# Interface changes in a minibinder against Bacillus Immunity protein 22

The starting design was a 64-residue minibinder that lay against Immunity protein 22 from Bacillus mainly through its first helix, supported by a loop and its second helix. All structures and binding effects were computed, not measured, and may be mistaken.

Target sequence: MNEKVTVWIGNFESNDELENYTNIKYTEDGDSIPSIFERNFDLGYYDRDLVEKKWTGQTSVNNIQDLLQSFSFSDQFSEQFDNINLKKEFNTVILVYNFEYDARKTRITYKNNELECIGVAQYTVIVDDRW

Starting design: MIEILESIGRIVYADYRLRKRFVENAEEGGLGPASPAAVARLEAVKKLFEALFKAYREEKAKAQ

Structure prediction before any mutation:
Amino acid sequence: MNEKVTVWIGNFESNDELENYTNIKYTEDGDSIPSIFERNFDLGYYDRDLVEKKWTGQTSVNNIQDLLQSFSFSDQFSEQFDNINLKKEFNTVILVYNFEYDARKTRITYKNNELECIGVAQYTVIVDDRW
Amino acid sequence: MIEILESIGRIVYADYRLRKRFVENAEEGGLGPASPAAVARLEAVKKLFEALFKAYREEKAKAQ
Repeated sequence: MNEKVTVWIGNFESNDELENYTNIKYTEDGDSIPSIFERNFDLGYYDRDLVEKKWTGQTSVNNIQDLLQSFSFSDQFSEQFDNINLKKEFNTVILVYNFEYDARKTRITYKNNELECIGVAQYTVIVDDRW
Repeated sequence: MIEILESIGRIVYADYRLRKRFVENAEEGGLGPASPAAVARLEAVKKLFEALFKAYREEKAKAQ
């Protein structure tokens, strides 16, 4: 099955800052409170379980392939960003799978943190009929 | 009946494989442990797939 993944890269001061940025809270009645990430980019519906994110720690990278390695299905989609030359180092990735962001906003600064949507890529989940 | 079970089974199996990859990558990819909710959802989808596959096999056996 062919699907979409939307990719953000950025710089966060710490993993705690990234966690706070993406944290989804709930009221006592069970209603979700949108994360800062959801509000900053005005995200519509997406599956909140199909998100991967990583803060690289003290080591920032300036190569998009290194930044995207080790994420689910990244061997399929990382080369779709080969045309992007990073102008600086980044330490943060957020991926939203089965989601195509319409690029309403491309870059956000939040306090001393920054995040940029770099595009939408495609990946495939292989289904074997013999199963 | 067989075609319906196969179509639904393919969708559920794709969802199962996607969620399984996420749970595995949380540990292997250095993203931290998968949440209890993600693990519970993976187990639920697995049980659903197994039930659908069993039903599919039983319907195929009747058609022989």

On helix 1, binder Arg10, Tyr13 and Arg17 met the target's C-terminal loop, and binder Ala14 touched target Met1. Binder Leu18, Arg21 and Phe22 covered a patch including target Leu50, Ser72, Phe73, Tyr97 and Tyr123, with binder Asn25 and Leu31 alongside. Binder Arg19 and Arg41 formed salt bridges to the target loop bearing Asp47 and Asp49, while binder Phe49 and Phe53 rested against target Trp131.

## R10Y, R21F and F22H

With R10Y, R21F and F22H, predicted binding fell sharply below that of the start. These helix 1 changes removed the arginine paired with target Asp129, replaced another lying against target Ser72 and Phe73, and put a more polar ring at position 22. The candidate could not be placed reliably, and no single change could be blamed.

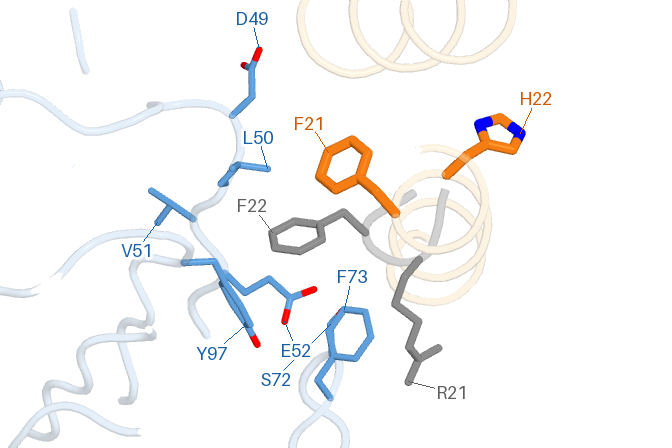
F22H and R21F are overlaid on the earlier pose near target Leu50, Ser72, Phe73 and Tyr97, with old side chains gray, new ones orange and target residues blue. In every panel, a dashed line is a polar contact in that particular model; the text goes by what most predictions agree on, which may be fewer bonds.

## Y13E

The Y13E substitution greatly enhanced predicted affinity for the target. On helix 1, Tyr13 had simply leaned on target Val127. Glutamate kept that contact, formed a salt bridge with target Arg130, and hydrogen-bonded to target Trp131 and the Asp128 backbone. Binder Arg17 also switched from the backbone of target Ile126 to a salt bridge with Asp128. This network apparently outweighed any repulsion between Glu13 and target Asp128, and the candidate became the running best.

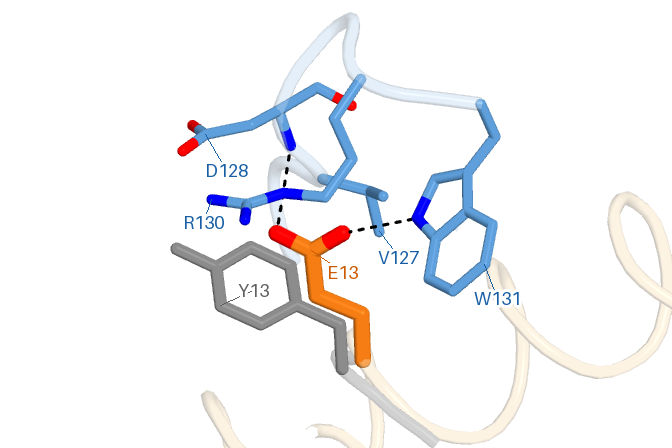
Y13E is shown with target Val127, Asp128, Arg130 and Trp131.

## L52Y

Carrying L52Y, the binder was predicted to attach about as firmly as the running best. Both leucine and tyrosine at this helix 2 position only grazed target Trp131, so the larger ring probably had little to engage. Binder Arg10 lost a hydrogen bond to that tryptophan's backbone without evident cost. The change was not kept.

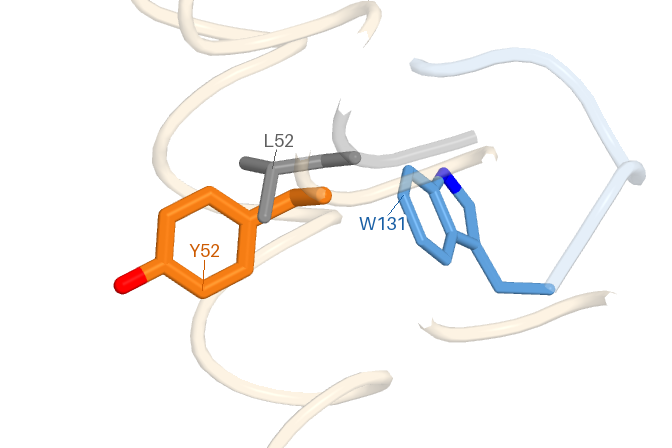
L52Y is shown with target Trp131.

## R21K

The binder bearing R21K was expected to stick about as well as the running best. On helix 1, lysine lay against target Ser72 and Phe73 as arginine had, but lacked its hydrogen bond to the Ser72 backbone, suggesting that this bond added little. Arg21 was retained.

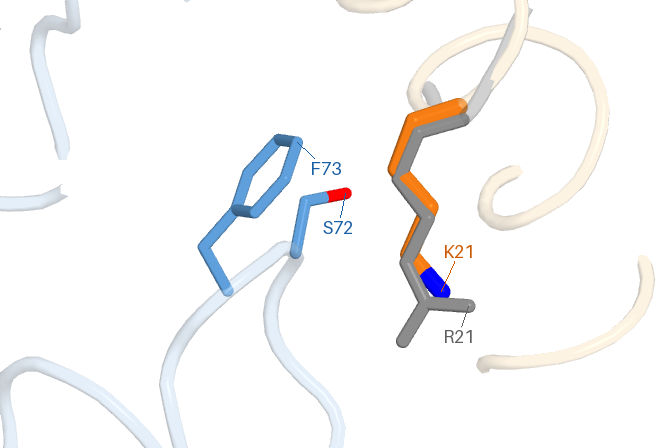
R21K is shown with target Ser72 and Phe73.

## R10Y, I11F and A37S

With R10Y, I11F and A37S, predicted binding went up. On helix 1, Tyr10 kept arginine's contact with target Val127 but left Trp131 for Met1, touching it and hydrogen-bonding to its backbone. Phe11 also settled against target Met1, which isoleucine had scarcely reached. On helix 2, Ser37 offered a hydroxyl to target Asp49, where alanine had made no lasting contact. Any of these could have helped, and all three were carried forward.

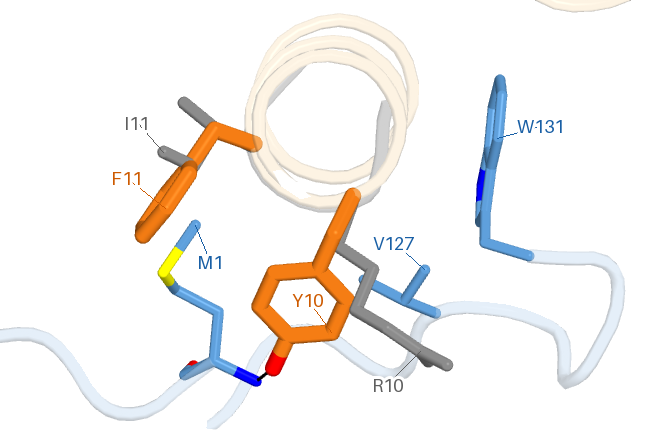
R10Y and I11F are shown with target Met1, Val127 and Trp131.

## L18F

The L18F substitution reduced predicted affinity and was dropped. Leu18, on helix 1, had nestled among target Leu50, Phe73, Tyr123 and Val125. Phenylalanine additionally reached target Tyr97, but neighboring contacts shifted, and binder Asn25 lost its hydrogen bond to target Ser72. The ring may have been too bulky to let the helix seat as before.

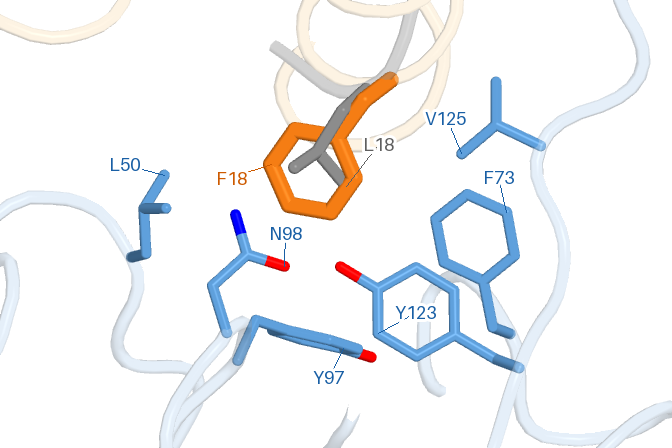
L18F is shown with target Leu50, Phe73, Tyr97, Tyr123 and Val125.

## F11V

Carrying F11V, the binder was predicted to hold on with roughly equal firmness. Valine preserved the contact from helix 1 to target Met1, suggesting that an aromatic ring was unnecessary there. Phe11 stayed in the running best.

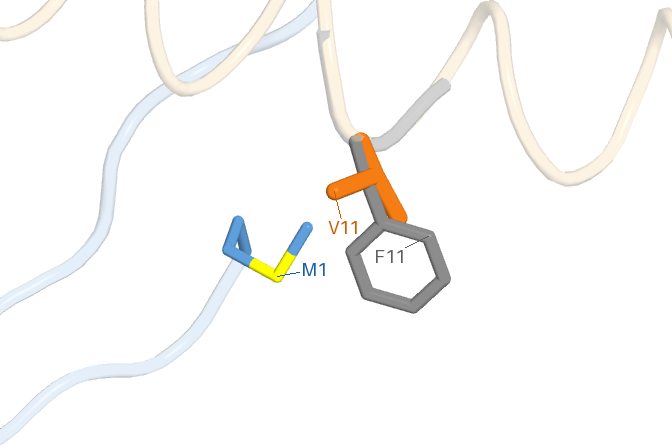
F11V is shown with target Met1.

## F11R, R19T and L31I

The binder bearing F11R, R19T and L31I was expected to stick far worse than the running best. On helix 1, Arg11 largely lost touch with target Met1, while the short Thr19 gave up the salt bridge to target Asp47 and hardly reached Leu50. In the loop, Ile31 kept leucine's contacts with target Glu52, Lys54 and Phe71. The helix losses seemed the likelier cause, although no change was tested alone.

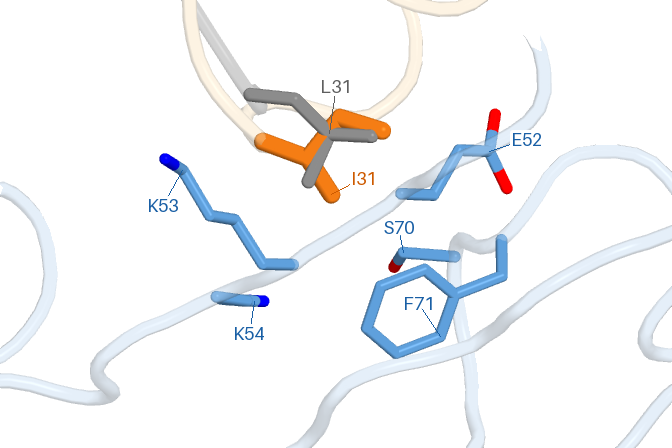
L31I is shown with target Glu52, Lys54 and Phe71.

## S37E

With S37E, computed binding went down. Ser37, on helix 2, had hydrogen-bonded to target Asp49, whereas glutamate found no stable partner. A carboxylate cannot donate that bond and was probably ill suited to this acidic loop.

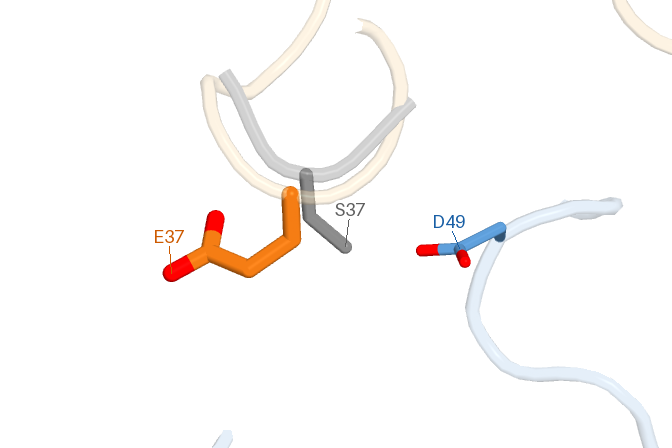
S37E is shown with target Asp49.

## F22P

The F22P substitution greatly reduced predicted affinity. Phe22 had pressed against target Leu50, Glu52, Ser72 and Tyr97, and with proline no dependable arrangement of the complex emerged. Lacking both the large side chain and a backbone amide hydrogen, proline probably sacrificed packing and distorted helix 1.

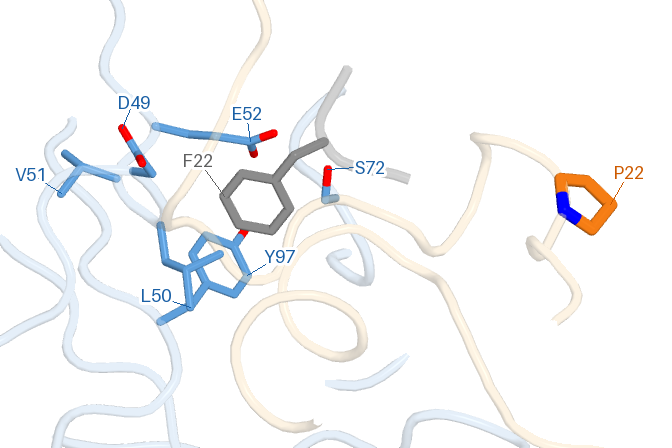
F22P is overlaid on the earlier pose near target Leu50, Glu52, Ser72 and Tyr97.

## E13V

Carrying E13V, the binder was predicted to attach less firmly. Valine touched target Val127 and Trp131 but could form neither glutamate's salt bridge to target Arg130 nor its hydrogen bonds. Nonpolar contact alone seemed a poor substitute at this helix 1 position.

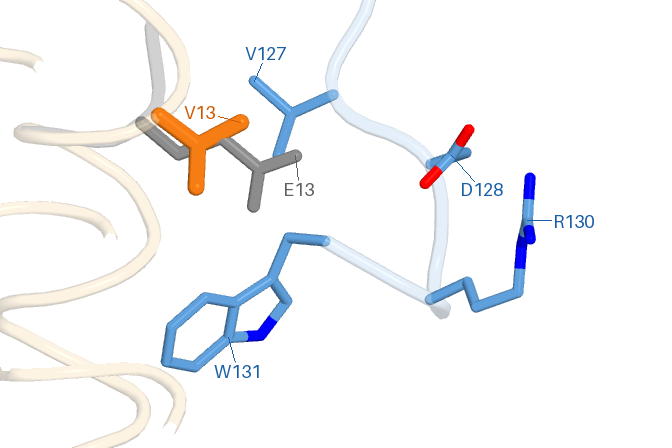
E13V is shown with target Val127, Asp128, Arg130 and Trp131.

## R41D

The binder bearing R41D was expected to stick worse than the running best. Arg41, on helix 2, had by now only brushed target Asp47 and Asp49, but aspartate placed a negative charge near both. Repulsion was the likely cause, since charges interact even without close packing.

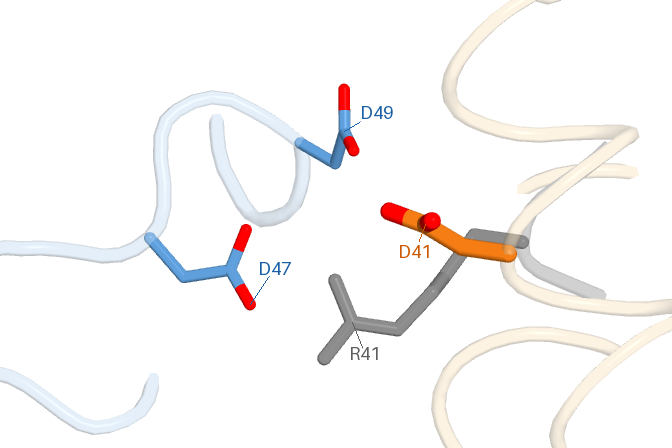
R41D is shown with target Asp47 and Asp49.

## E13Q

With E13Q, predicted binding declined. Glutamine, similar in shape to glutamate but neutral, kept the hydrogen bond to the backbone of target Asp128 while losing the links to Arg130 and Trp131. Binder Arg17 also lost its salt bridge to target Asp128. The comparison suggested that the charge at position 13 mattered.

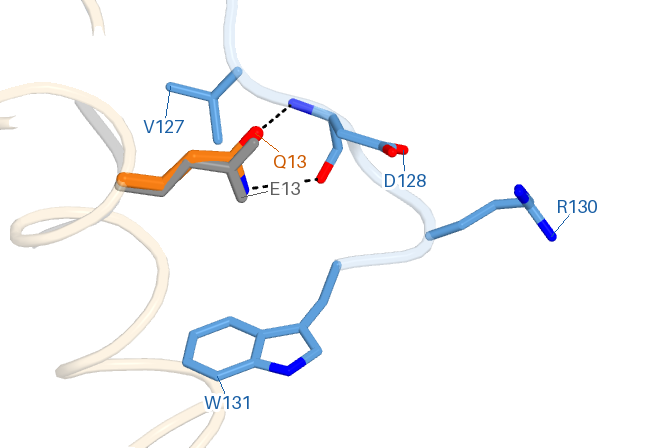
E13Q is shown with target Val127, Asp128, Arg130 and Trp131.

## R21I, S37G and R41Y

Together, R21I, S37G and R41Y greatly reduced predicted affinity. They shortened the helix 1 side chain beside target Ser72 and Phe73, and stripped helix 2 of a hydroxyl and a positive charge near target Asp49. Glycine may also have loosened that helix. The candidate's placement was too uncertain to reveal new contacts or separate these effects.

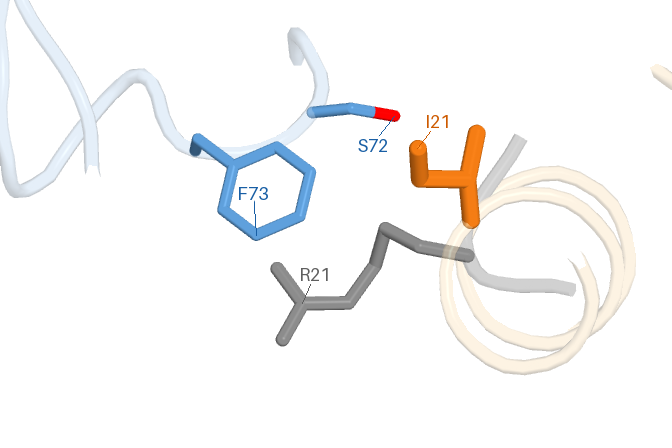
R21I is overlaid on the earlier pose near target Ser72 and Phe73.

## F22Y

Carrying F22Y, the binder was predicted to attach about as firmly as before. The helix 1 ring stayed against target Leu50 and Glu52 but traded Ser72 and Tyr97 for Asp49 and Val51, hydrogen-bonding to the Val51 backbone. Binder Asn25 meanwhile lost its hydrogen bond to target Ser72. Gains and losses apparently balanced, and the change was not adopted.

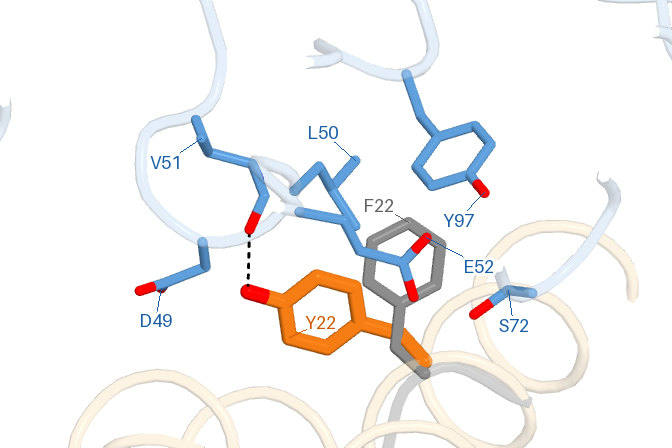
F22Y is shown with target Asp49, Leu50, Val51, Glu52, Ser72 and Tyr97.

## E6R, A14L and F22N

The binder bearing E6R, A14L and F22N was expected to stick far worse than the running best. These helix 1 changes reversed a charge beside target Trp131, added bulk against target Met1, and put a small polar group where a ring had covered target Leu50. Any could have been harmful, and no trustworthy pose was available to distinguish them.

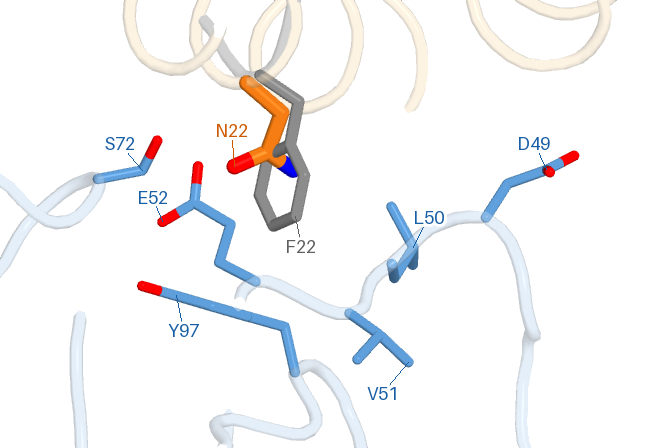
F22N is overlaid on the earlier pose near target Leu50, Glu52, Ser72 and Tyr97.

## F22L

With F22L, predicted binding rose. Leucine kept the helix 1 contacts with target Leu50, Glu52 and Tyr97 but no longer touched Ser72. Binder Arg21 gained a hydrogen bond to that serine's backbone, binder Asn25 settled against it, and binder Ala38 met target Asp49, although binder Leu18 lost contact with target Val125. The smaller hydrophobic side chain may have let its neighbors sit closer. This candidate became the running best.

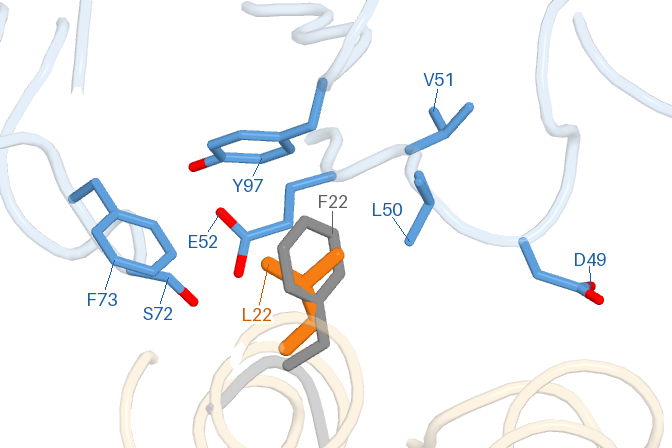
F22L is shown with target Leu50, Glu52, Ser72 and Tyr97.

## E13Y, L22M and F53M

Together, E13Y, L22M and F53M reduced predicted affinity. On helix 1, Tyr13 touched target Val127 and Arg130 without glutamate's polar bonds, while Met22 kept leucine's partners. On helix 2, Met53 retained target Trp131 but lost Arg130. The decline agreed with the earlier comparison of tyrosine and glutamate at position 13, though the methionines may have contributed.

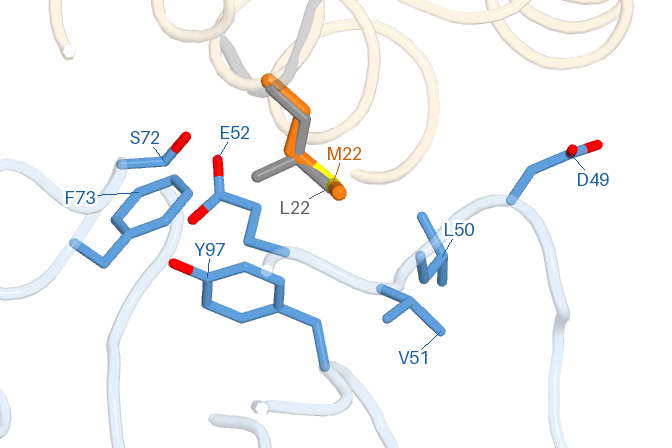
L22M is shown with target Leu50, Glu52 and Tyr97.

## R17N, R19G and R21A

Carrying R17N, R19G and R21A, the binder was predicted to attach much less firmly. Asn17 exchanged a salt bridge with target Asp128 for a hydrogen bond to the Ile126 backbone. Gly19 lost target Asp47 and Leu50, and Ala21 kept target Phe73 but held Ser72 only through a backbone hydrogen bond. The combined loss of charge pairing and packing along helix 1 was the probable cause.

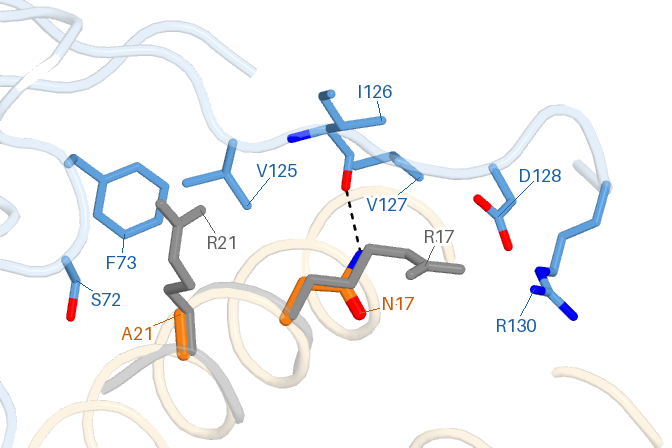
R17N and R21A are shown with target Ser72, Phe73, Ile126, Asp128 and Arg130.

## The design with R10Y, I11F, Y13E, F22L and A37S

The best design overall carried these five changes. It was predicted to bind far better than the start, with a confidently modelled interface.

Final design: MIEILESIGYFVEADYRLRKRLVENAEEGGLGPASPSAVARLEAVKKLFEALFKAYREEKAKAQ

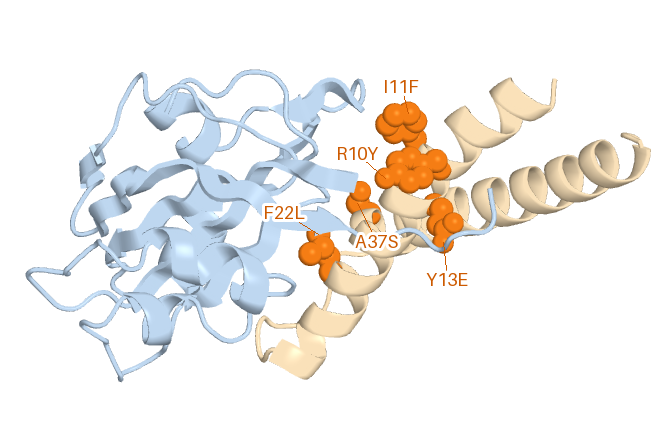
The whole final complex is shown with the target pale blue, the binder pale orange, and side chains that differ from the start as orange spheres.

The predictions favored a hydrophobic center of moderate bulk, with leucines at binder positions 18 and 22 covering target Leu50 and nearby aromatic rings. The clearest single gain came from glutamate at binder position 13, facing target Arg130 and Trp131, where tyrosine, valine and glutamine all fared worse.

Around these positions, the favored binder offered Arg19, Ser37 and Arg41 to target Asp47 and Asp49, and Arg17 to target Asp128. Arginine or lysine served at binder position 21, and phenylalanine or valine at position 11, which joined Tyr10 against target Met1. Binder Asn25 supplied hydrogen bonds, and binder Phe49 and Phe53 lay against target Trp131, though none of these three was varied alone.

The predictions argued against acidic side chains at binder positions 37 and 41, phenylalanine at 18 and proline at 22. Histidine or asparagine at 22 and loss of Arg19 also looked risky, but appeared only alongside other changes.